# Nanobody interactions with a Staphylococcus auricularis GNAT family N-acetyltransferase

Target sequence: MKFEVVTTKAQLEDVFEVRKAVFVKEQDVPLDIEIDEYEHEATHIVGYNETDKAIACACFRPYTNDSTIKVERVAISSDQRGQGLGFKLMRFVEEQARKEGYTHAILNAQSHAQGFYERLGYHVTGSPFYEANIEHITMKKPL

Starting nanobody (VHH) sequence: EVQLVESGGGLVQAGGSLRLSCVASGITKPLLKMAWYRQPPGNERDWVATIVGEILYYADSVKGRFTVSRDNAKNTLYLQMNSLEPEDTATYYCWDYGNRIWGQGTLVTVSS

The predicted pose of the binder on its target:
Amino acid sequence: MKFEVVTTKAQLEDVFEVRKAVFVKEQDVPLDIEIDEYEHEATHIVGYNETDKAIACACFRPYTNDSTIKVERVAISSDQRGQGLGFKLMRFVEEQARKEGYTHAILNAQSHAQGFYERLGYHVTGSPFYEANIEHITMKKPL
Amino acid sequence: EVQLVESGGGLVQAGGSLRLSCVASGITKPLLKMAWYRQPPGNERDWVATIVGEILYYADSVKGRFTVSRDNAKNTLYLQMNSLEPEDTATYYCWDYGNRIWGQGTLVTVSS
């Protein structure tokens, strides 16, 4: 299992395919909502298994102030879940953000994943809300 | 410390071309993601183009006319600006996402 910062068109296509499989196909998020205007600000992360298949992705971008990232589009392919890969993915994202001098991370967790992010040290900072018909909760962590 | 210095700005007639450079110094890690922004007189800073490794992004207003590139051996980011229009008049800044620093800018004036 290898996580990489995306720097090539091929890696970006792999990220897009994981995002489509998880958010569009599995979760019925409309494609036009899934791809937004902030793509050029994002740092993308891709994860490959031992056969070089893309099975994980995430991204982060600068958020409102100069010390916080917003983490978005955290996904693991459905056949790869339950193996602690989500923890490894998030640790990679957070370490990259620390290297870039960020001190905090914020994310909108799907409500069913709140416990996962709490184990990573995130804390709830708001009330539940809906996006693309999926319930979310905003969470924040010092890095 | 990392510093960014832009150059290549100047006065050019509409339809002309300019090539901007942004030289990075004090580099302790590879510059992964960099961008060009511009600030027209009396206006806010607008995004122009971003490069992340081999991946290129452009604002709609410059697509097809501007090309972002870089030379990693020289730690230099370029912006090739063709078919310039008076609306392209601005101070152009480079930005490095990894170090979160701006250059001081280079003025481009496009006369009609």
């Amino acid at each position: 299992m290898k996580f990489e910062v995306v720097t090539t068109k091929a890696q970006l296509e792999d990220v897009f395919e994981v995002r489509k499989a998880v958010f569009v196909k599995e979760q019925d998020v409309p494609l036009d909502i899934e791809i937004d205007e902030y793509e050029h600000e994002a740092t993308h992360i891709v994860g490959y298994n031992e056969t070089d298949k893309a099975i994980a992705c995430a991204c982060f971008r600068p958020y409102t102030n100069d010390s916080t990232i917003k983490v978005e589009r955290v996904a693991i392919s459905s056949d790869q879940r339950g193996q602690g890969l989500g923890f490894k993915l998030m640790r990679f994202v957070e370490e990259q953000a620390r290297k870039e001098g960020y001190t905090h991370a914020i994310l909108n967790a799907q409500s069913h994943a709140q416990g996962f992010y709490e184990r990573l040290g995130y804390h709830v900072t708001g009330s539940p809300f809906y996006e693309a018909n999926i319930e979310h909760i905003t969470m924040k962590k010092p890095l | 410390e990392v510093q960014l210095v832009e150059s290549g700005g100047g006065l050019v007639q509409a339809g002309g071309s300019l090539r901007l450079s942004c030289v990075a110094s004090g580099i302790t890690k590879p510059l992964l993601k960099m961008a060009w922004y511009r600030q027209p007189p009396g206006n806010e800073r607008d995004w122009v183009a971003t490069i992340v490794g081999e991946i290129l992004y452009y604002a709609d207003s410059v697509k097809g006319r501007f090309t972002v590139s870089r030379d990693n051996a020289k730690n230099t980011l370029y912006l090739q600006m063709n078919s310039l229009e008076p609306e392209d008049t601005a101070t152009y800044y480079c930005w490095d996402y990894g170090n979160r620093i701006w250059g001081q800018g280079t003025l481009v004036t496009v006369s009609s």

The site on this acetyltransferase includes the Val6–Thr8 loop, nearby Leu12, the Glu39–Thr43 stretch, and a patch around Pro62, Asp66, Glu100 and Tyr102. Numbering is sequential along each chain, with no antibody scheme applied, and swaps always refer to the binder. All structures, and the binding outcomes drawn from them, are computed rather than measured. Each mutant is built on, and compared with, the best design so far.

## The CDR1 and CDR3 contacts

For K33H+Y97R, predicted binding is up. In CDR3, Tyr97 simply rests on target Pro62. Arg97 keeps that contact, hydrogen-bonds to the target's Thr43 and the backbone of Glu41 and Phe60, and forms a salt bridge with Glu100. In CDR1, His33 retains the lysine's contact with target Glu41 and its bond to the His40 backbone, but loses those to the Glu41 and Ala42 backbone. Arginine's charge and hydrogen-bond donors plausibly suit this acidic patch, although neither swap is isolated. Both are carried forward.

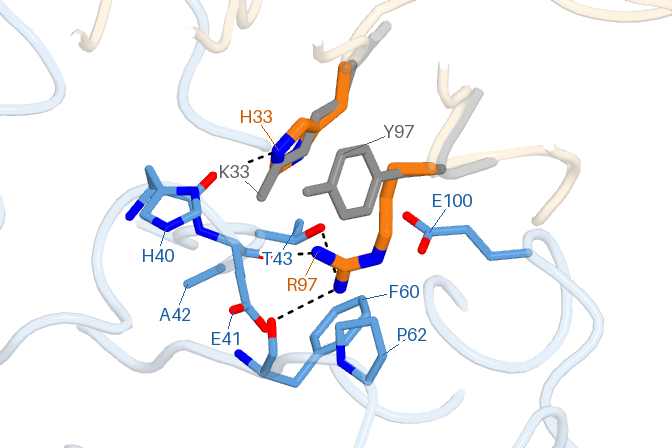
K33H+Y97R near target His40, Glu41, Thr43, Pro62 and Glu100, with old side chains gray, new ones orange and target residues blue. Only one of the repeated predictions is pictured each time, with dashes for its possible hydrogen bonds; only those that persist from model to model count as bonds in the text.

Provided H33R+R97Y is present, the binder's hold is predicted to loosen. Arg33 gives up the histidine's contacts and takes over the links to target Thr43 and Glu100, while Tyr97 only grazes His40 and Glu41. An arginine reaching in from CDR1 apparently replaces only part of the Arg97 network.

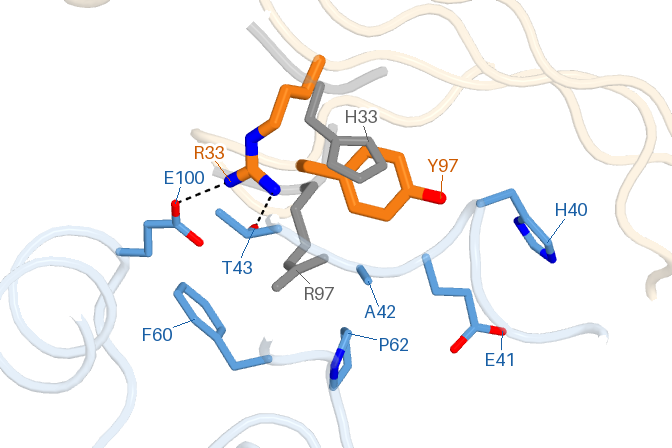
H33R+R97Y with target His40, Glu41, Thr43 and Glu100.

The T50R+G53L+R100E variant is expected to bind far worse, and it has no reliable modelled placement. In CDR2, Thr50 and Gly53 lie at the edge of target His40 and Thr7, respectively. In CDR3, Arg100 bonds to the target backbone at Asp66, Glu100 and Gly101. Glutamate cannot donate those bonds and may be repelled, though the bulkier CDR2 residues could also contribute.

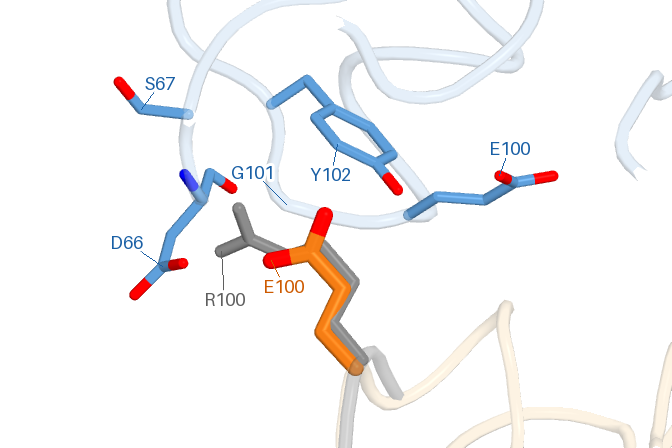
R100E, laid onto the earlier design's pose, beside target Asp66, Glu100, Gly101 and Tyr102.

With H33T+R97I, computed binding is sharply down, and the position of the binder becomes uncertain. Isoleucine can supply neither the salt bridge nor the side-chain hydrogen bonds of Arg97. Threonine may also be too short to reach the target His40 backbone as His33 does.

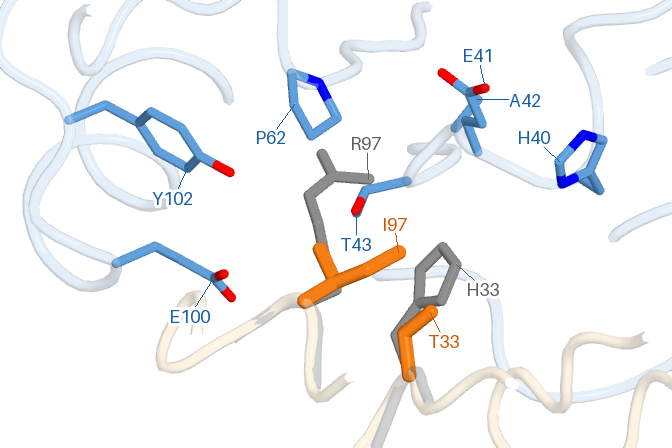
H33T+R97I with target His40, Glu41, Thr43 and Glu100.

## Around target His40 and the Asp66 loop

If T50Y+R100E is present, the modelled hold loosens greatly. Tyr50 lies against target His40 and Glu41, but the binder's new Glu100 finds no lasting partner where arginine bonded to the backbone. Binder Leu32 also leaves target Thr7, and binder His33 and Trp47 lose their hydrogen bonds to His40. The larger ring may disturb its neighbours, and the added negative charge probably suits the Asp66 region poorly.

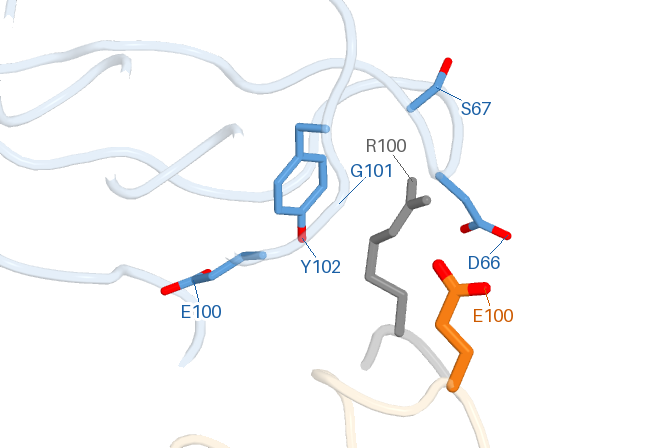
R100E beside target Asp66, Glu100, Gly101 and Tyr102.

The V52N+G98Q+R100L variant is predicted to bind better. Leu100 trades the arginine's backbone bonds for close contact with target Pro62, Asp66 and Tyr102, while Asn52 and Gln98 remain peripheral, like the residues they replace. Binder Thr50 now settles against target His40, and Trp95 against Glu41. A nonpolar side chain plausibly fits the proline and tyrosine rings, though the swaps cannot be credited separately. The mutant becomes the best design so far.

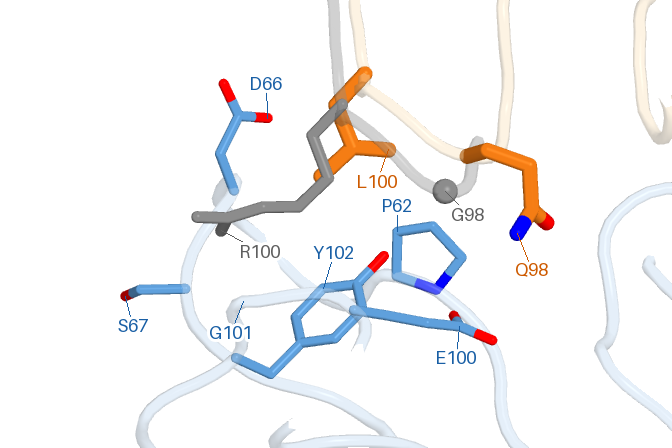
G98Q+R100L with target Pro62, Asp66, Glu100 and Tyr102.

For Y57R+L100V, predicted binding is far down, with no dependable model of the complex. Tyr57 in CDR2 had covered target Glu39 and His40, and arginine lacks its aromatic ring, even though the charge might seem to suit Glu39. Valine may be too short to span target Pro62, Asp66 and Tyr102 as Leu100 does.

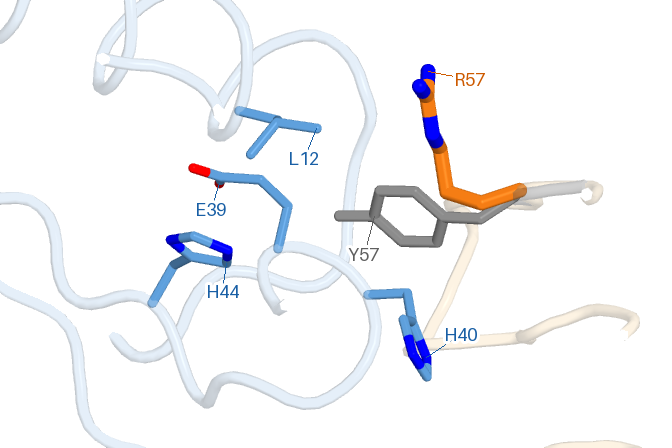
Y57R, laid onto the earlier design's pose, near target Leu12, Glu39 and His40.

With H33K+N52V+R97Y, which restores starting residues, the hold is expected to loosen greatly. Tyr97 keeps only target Pro62 from the arginine's network, which by now includes a hydrogen bond to Tyr102. Lys33 bonds to the target backbone at Glu41 and Ala42 instead of His40, and Val52 stays peripheral. Binder Thr50 and Trp95 lose their contacts with His40 and Glu41. Keeping Gln98 and Leu100 is evidently not enough.

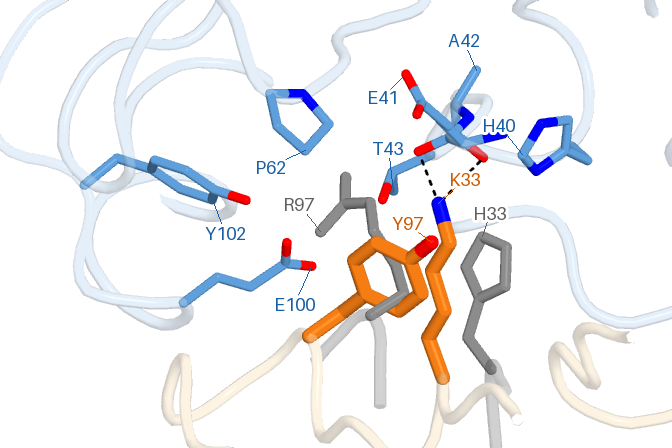
H33K+R97Y with target His40, Glu41, Ala42, Pro62 and Glu100.

The R97L+L100T variant binds far worse in the prediction. Leu97 touches target Glu41 and bonds to Tyr102 through its own backbone, but the salt bridge and the Thr43 bond are gone. Thr100 keeps target Tyr102 while losing Pro62 and Asp66. Both side chains are shorter, which probably leaves this patch poorly covered.

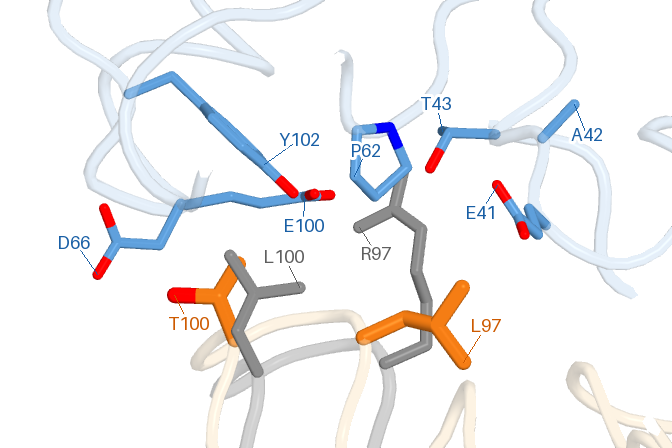
R97L+L100T with target Glu41, Thr43, Pro62, Asp66, Glu100 and Tyr102.

## CDR2 and its neighbouring loops

For L32S+E54I+Y57L, computed binding is much lower, and no placement is trustworthy. Serine removes the nonpolar contact of Leu32 with target Thr7, and leucine removes the ring over Glu39 and His40. Glu54 rests on target Thr8 and bonds to Thr7 backbone to backbone. Isoleucine could in principle keep that bond, so its role is unclear.

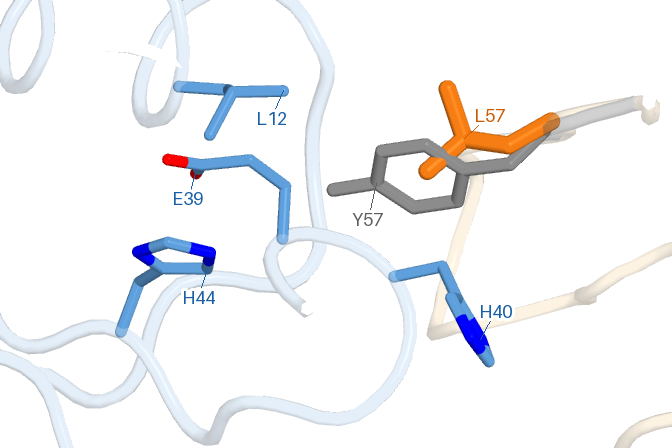
Y57L, laid onto the earlier design's pose, near target Leu12, Glu39 and His40.

Provided I55T+R97S is present, the predicted hold weakens greatly, and the binder finds no convincing position. Ile55 had nestled against target Thr7, Thr8 and Leu12, a surface that a smaller, polar threonine probably fits less well. Serine has neither the reach nor the charge of Arg97, so both ends of the interface are affected.

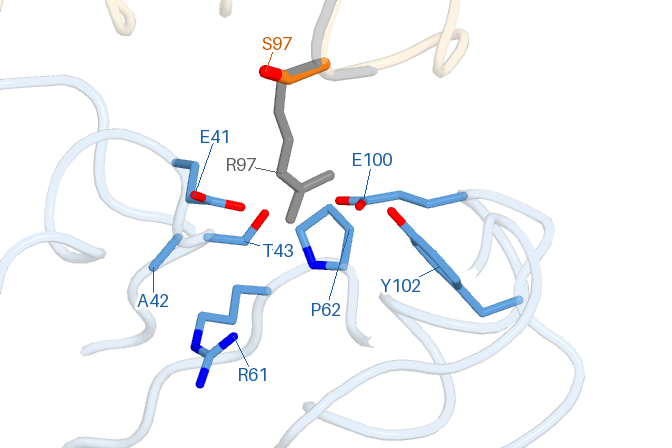
R97S, laid onto the earlier design's pose, near target Glu41, Thr43, Glu100 and Tyr102.

The E54K+Y57M variant is expected to bind far worse, and its modelled complex is unreliable. Lysine reverses the binder's charge beside target Thr7 and Thr8, and methionine puts a flexible chain where Tyr57 met Glu39 and His40. Together with the arginine and leucine mutants, this suggests a preference for a ring at position 57, although each carries other swaps.

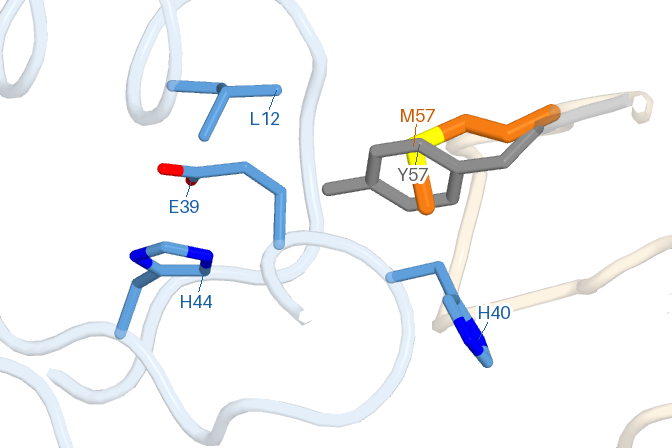
Y57M, laid onto the earlier design's pose, near target Leu12, Glu39 and His40.

With L56I+R97S+Q98L, predicted binding is steeply down, with no well-defined arrangement of the chains. Binder Leu56 has no persistent target contact, and Gln98 only brushes target Glu100. Loss of the Arg97 network is therefore the likeliest cause, though effects on loop shape remain possible.

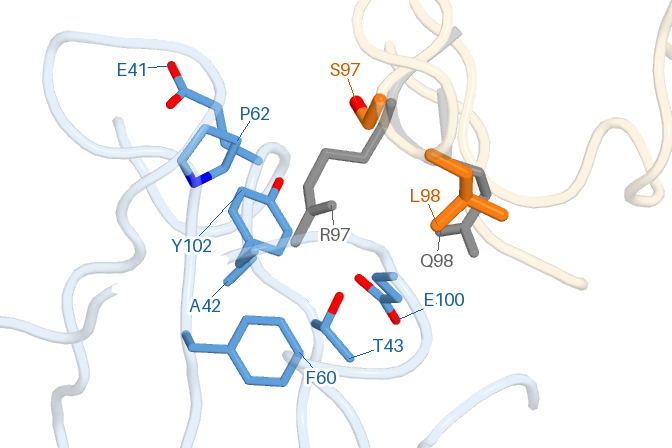
R97S+Q98L with target Glu41, Thr43, Pro62, Glu100 and Tyr102.

If T50V+N52Y is present, the computed hold loosens markedly. Val50 still touches target His40 but lacks the hydroxyl with which Thr50 bonded to it. Tyr52, unlike the peripheral asparagine, bonds to the target Val6 backbone and leans on Thr43. However, binder Trp47 loses its bond to His40, Ile55 leaves Thr7, and Trp95 leaves Glu41. The new ring may gain its contacts by displacing others.

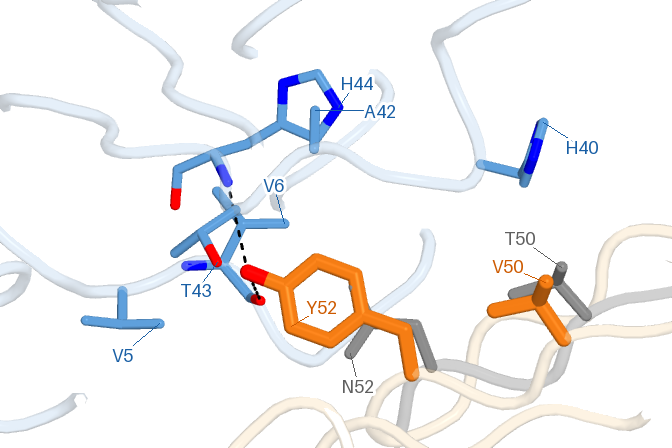
T50V+N52Y with target Val6, His40 and Thr43.

The G53H+Y57F variant is predicted to bind better. His53 rests against target Thr7, which glycine scarcely reached. Phe57 keeps the tyrosine's contacts with target Glu39 and His40 and adds Leu12, perhaps because a ring without a hydroxyl sits more comfortably beside leucine. Either swap could account for the gain, and both are carried forward.

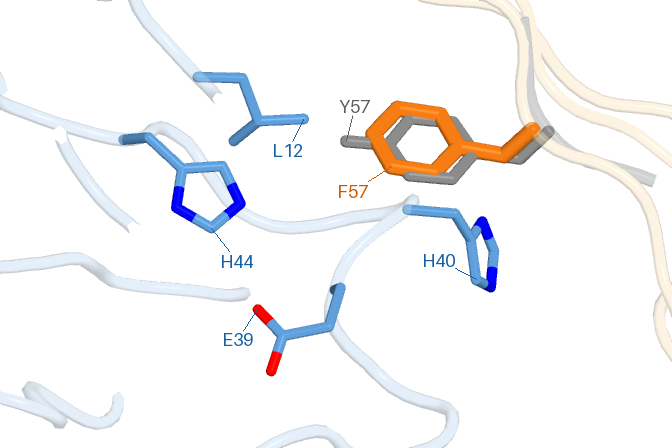
Y57F near target Leu12, Glu39 and His40.

## Around target Thr43 and Thr7

For H33Q+W95N+R97M, modelled binding is far down. Gln33 shifts from the target His40 backbone to Thr43 and the backbone of Glu41 and Ala42. Asn95 loses the tryptophan's contacts with target Glu41 and Pro62, and Met97 touches His40 and Glu41 without the arginine's polar bonds. Binder Leu100 also leaves Tyr102. New hydrogen bonds from binder Lys29 and Asn52 to the target backbone apparently cannot make up for these CDR3 losses.

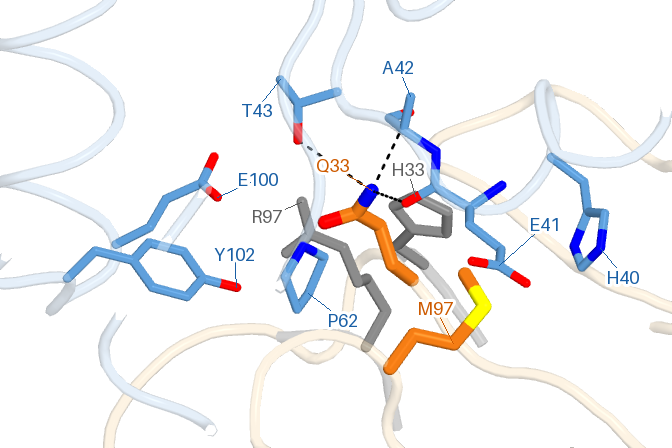
H33Q+R97M with target His40, Glu41, Ala42, Thr43 and Glu100.

Provided H33R+H53G is present, the hold is expected to loosen greatly. Arg33 again leaves target His40 and Glu41 for Thr43 and Glu100, which here are already partners of Arg97, so the arginines may compete. Gly53 gives up most of the contact with target Thr7, and binder Thr50 and Trp95 lose His40 and Glu41.

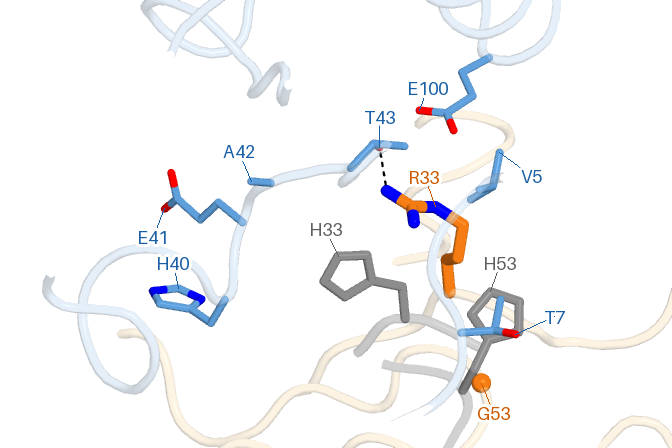
H33R+H53G with target Thr7, His40, Glu41, Thr43 and Glu100.

The N52R+H53R variant binds far worse in the prediction and cannot be placed with confidence. Asn52 had skirted target Thr7 and Ala42, and His53 had rested on Thr7. Adjacent long, charged side chains may fit poorly against these small neutral residues, but the contacts do not establish the cause.

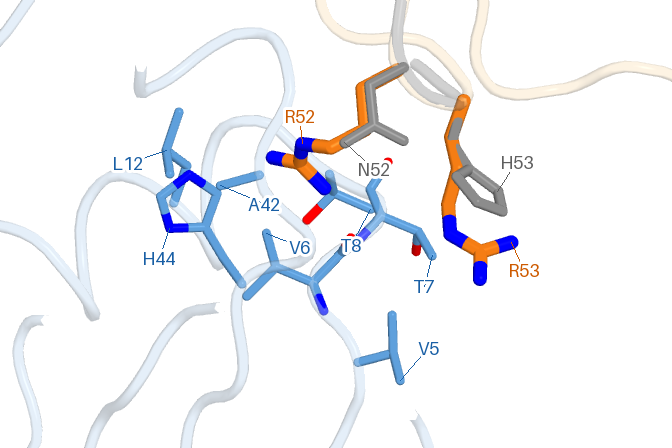
N52R+H53R, laid onto the earlier design's pose, near target Val6, Thr7, Thr8 and Ala42.

## What the target asks of a binder

The best design overall carries K33H+V52N+G53H+Y57F+Y97R+G98Q+R100L. It is predicted to bind far better than the starting nanobody, with a confidently modelled interface.

Final sequence: EVQLVESGGGLVQAGGSLRLSCVASGITKPLLHMAWYRQPPGNERDWVATINHEILFYADSVKGRFTVSRDNAKNTLYLQMNSLEPEDTATYYCWDRQNLIWGQGTLVTVSS

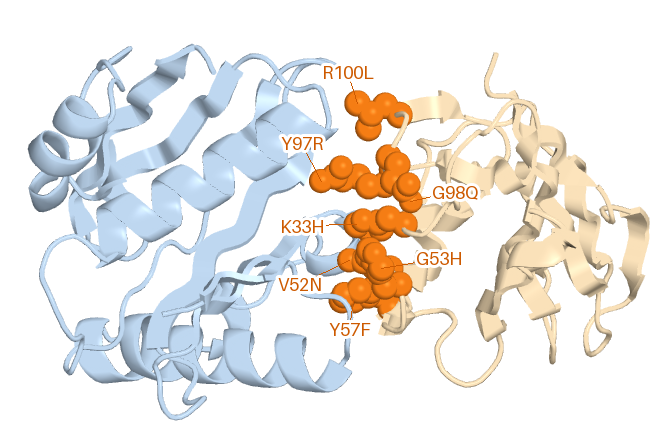
The final complex, with the target pale blue, the binder pale orange and side chains that differ from the start as orange spheres.

The predictions most consistently favor arginine at binder position 97, where it pairs with target Glu100 and hydrogen-bonds to Thr43, Tyr102 and the Glu41 backbone. Nearby, they favor Trp95 against target Glu41 and Pro62, and the nonpolar Leu100 across Pro62, Asp66 and Tyr102.

Target His40 appears to suit hydrogen-bonding partners, supplied by binder His33, framework Trp47 and Thr50. It also suits an aromatic ring at position 57, where phenylalanine reaches target Leu12 as well. Around target Thr7 and Thr8, the favored arrangement combines binder His53, the backbone bond of Glu54 and the hydrophobic Ile55.

The predictions argue against replacing Arg97, placing arginine at 33, putting an acidic or shorter residue at 100, removing the ring at 57, or adding bulk at 50 or 52. Because every mutant combines swaps, these single-position preferences remain inferences.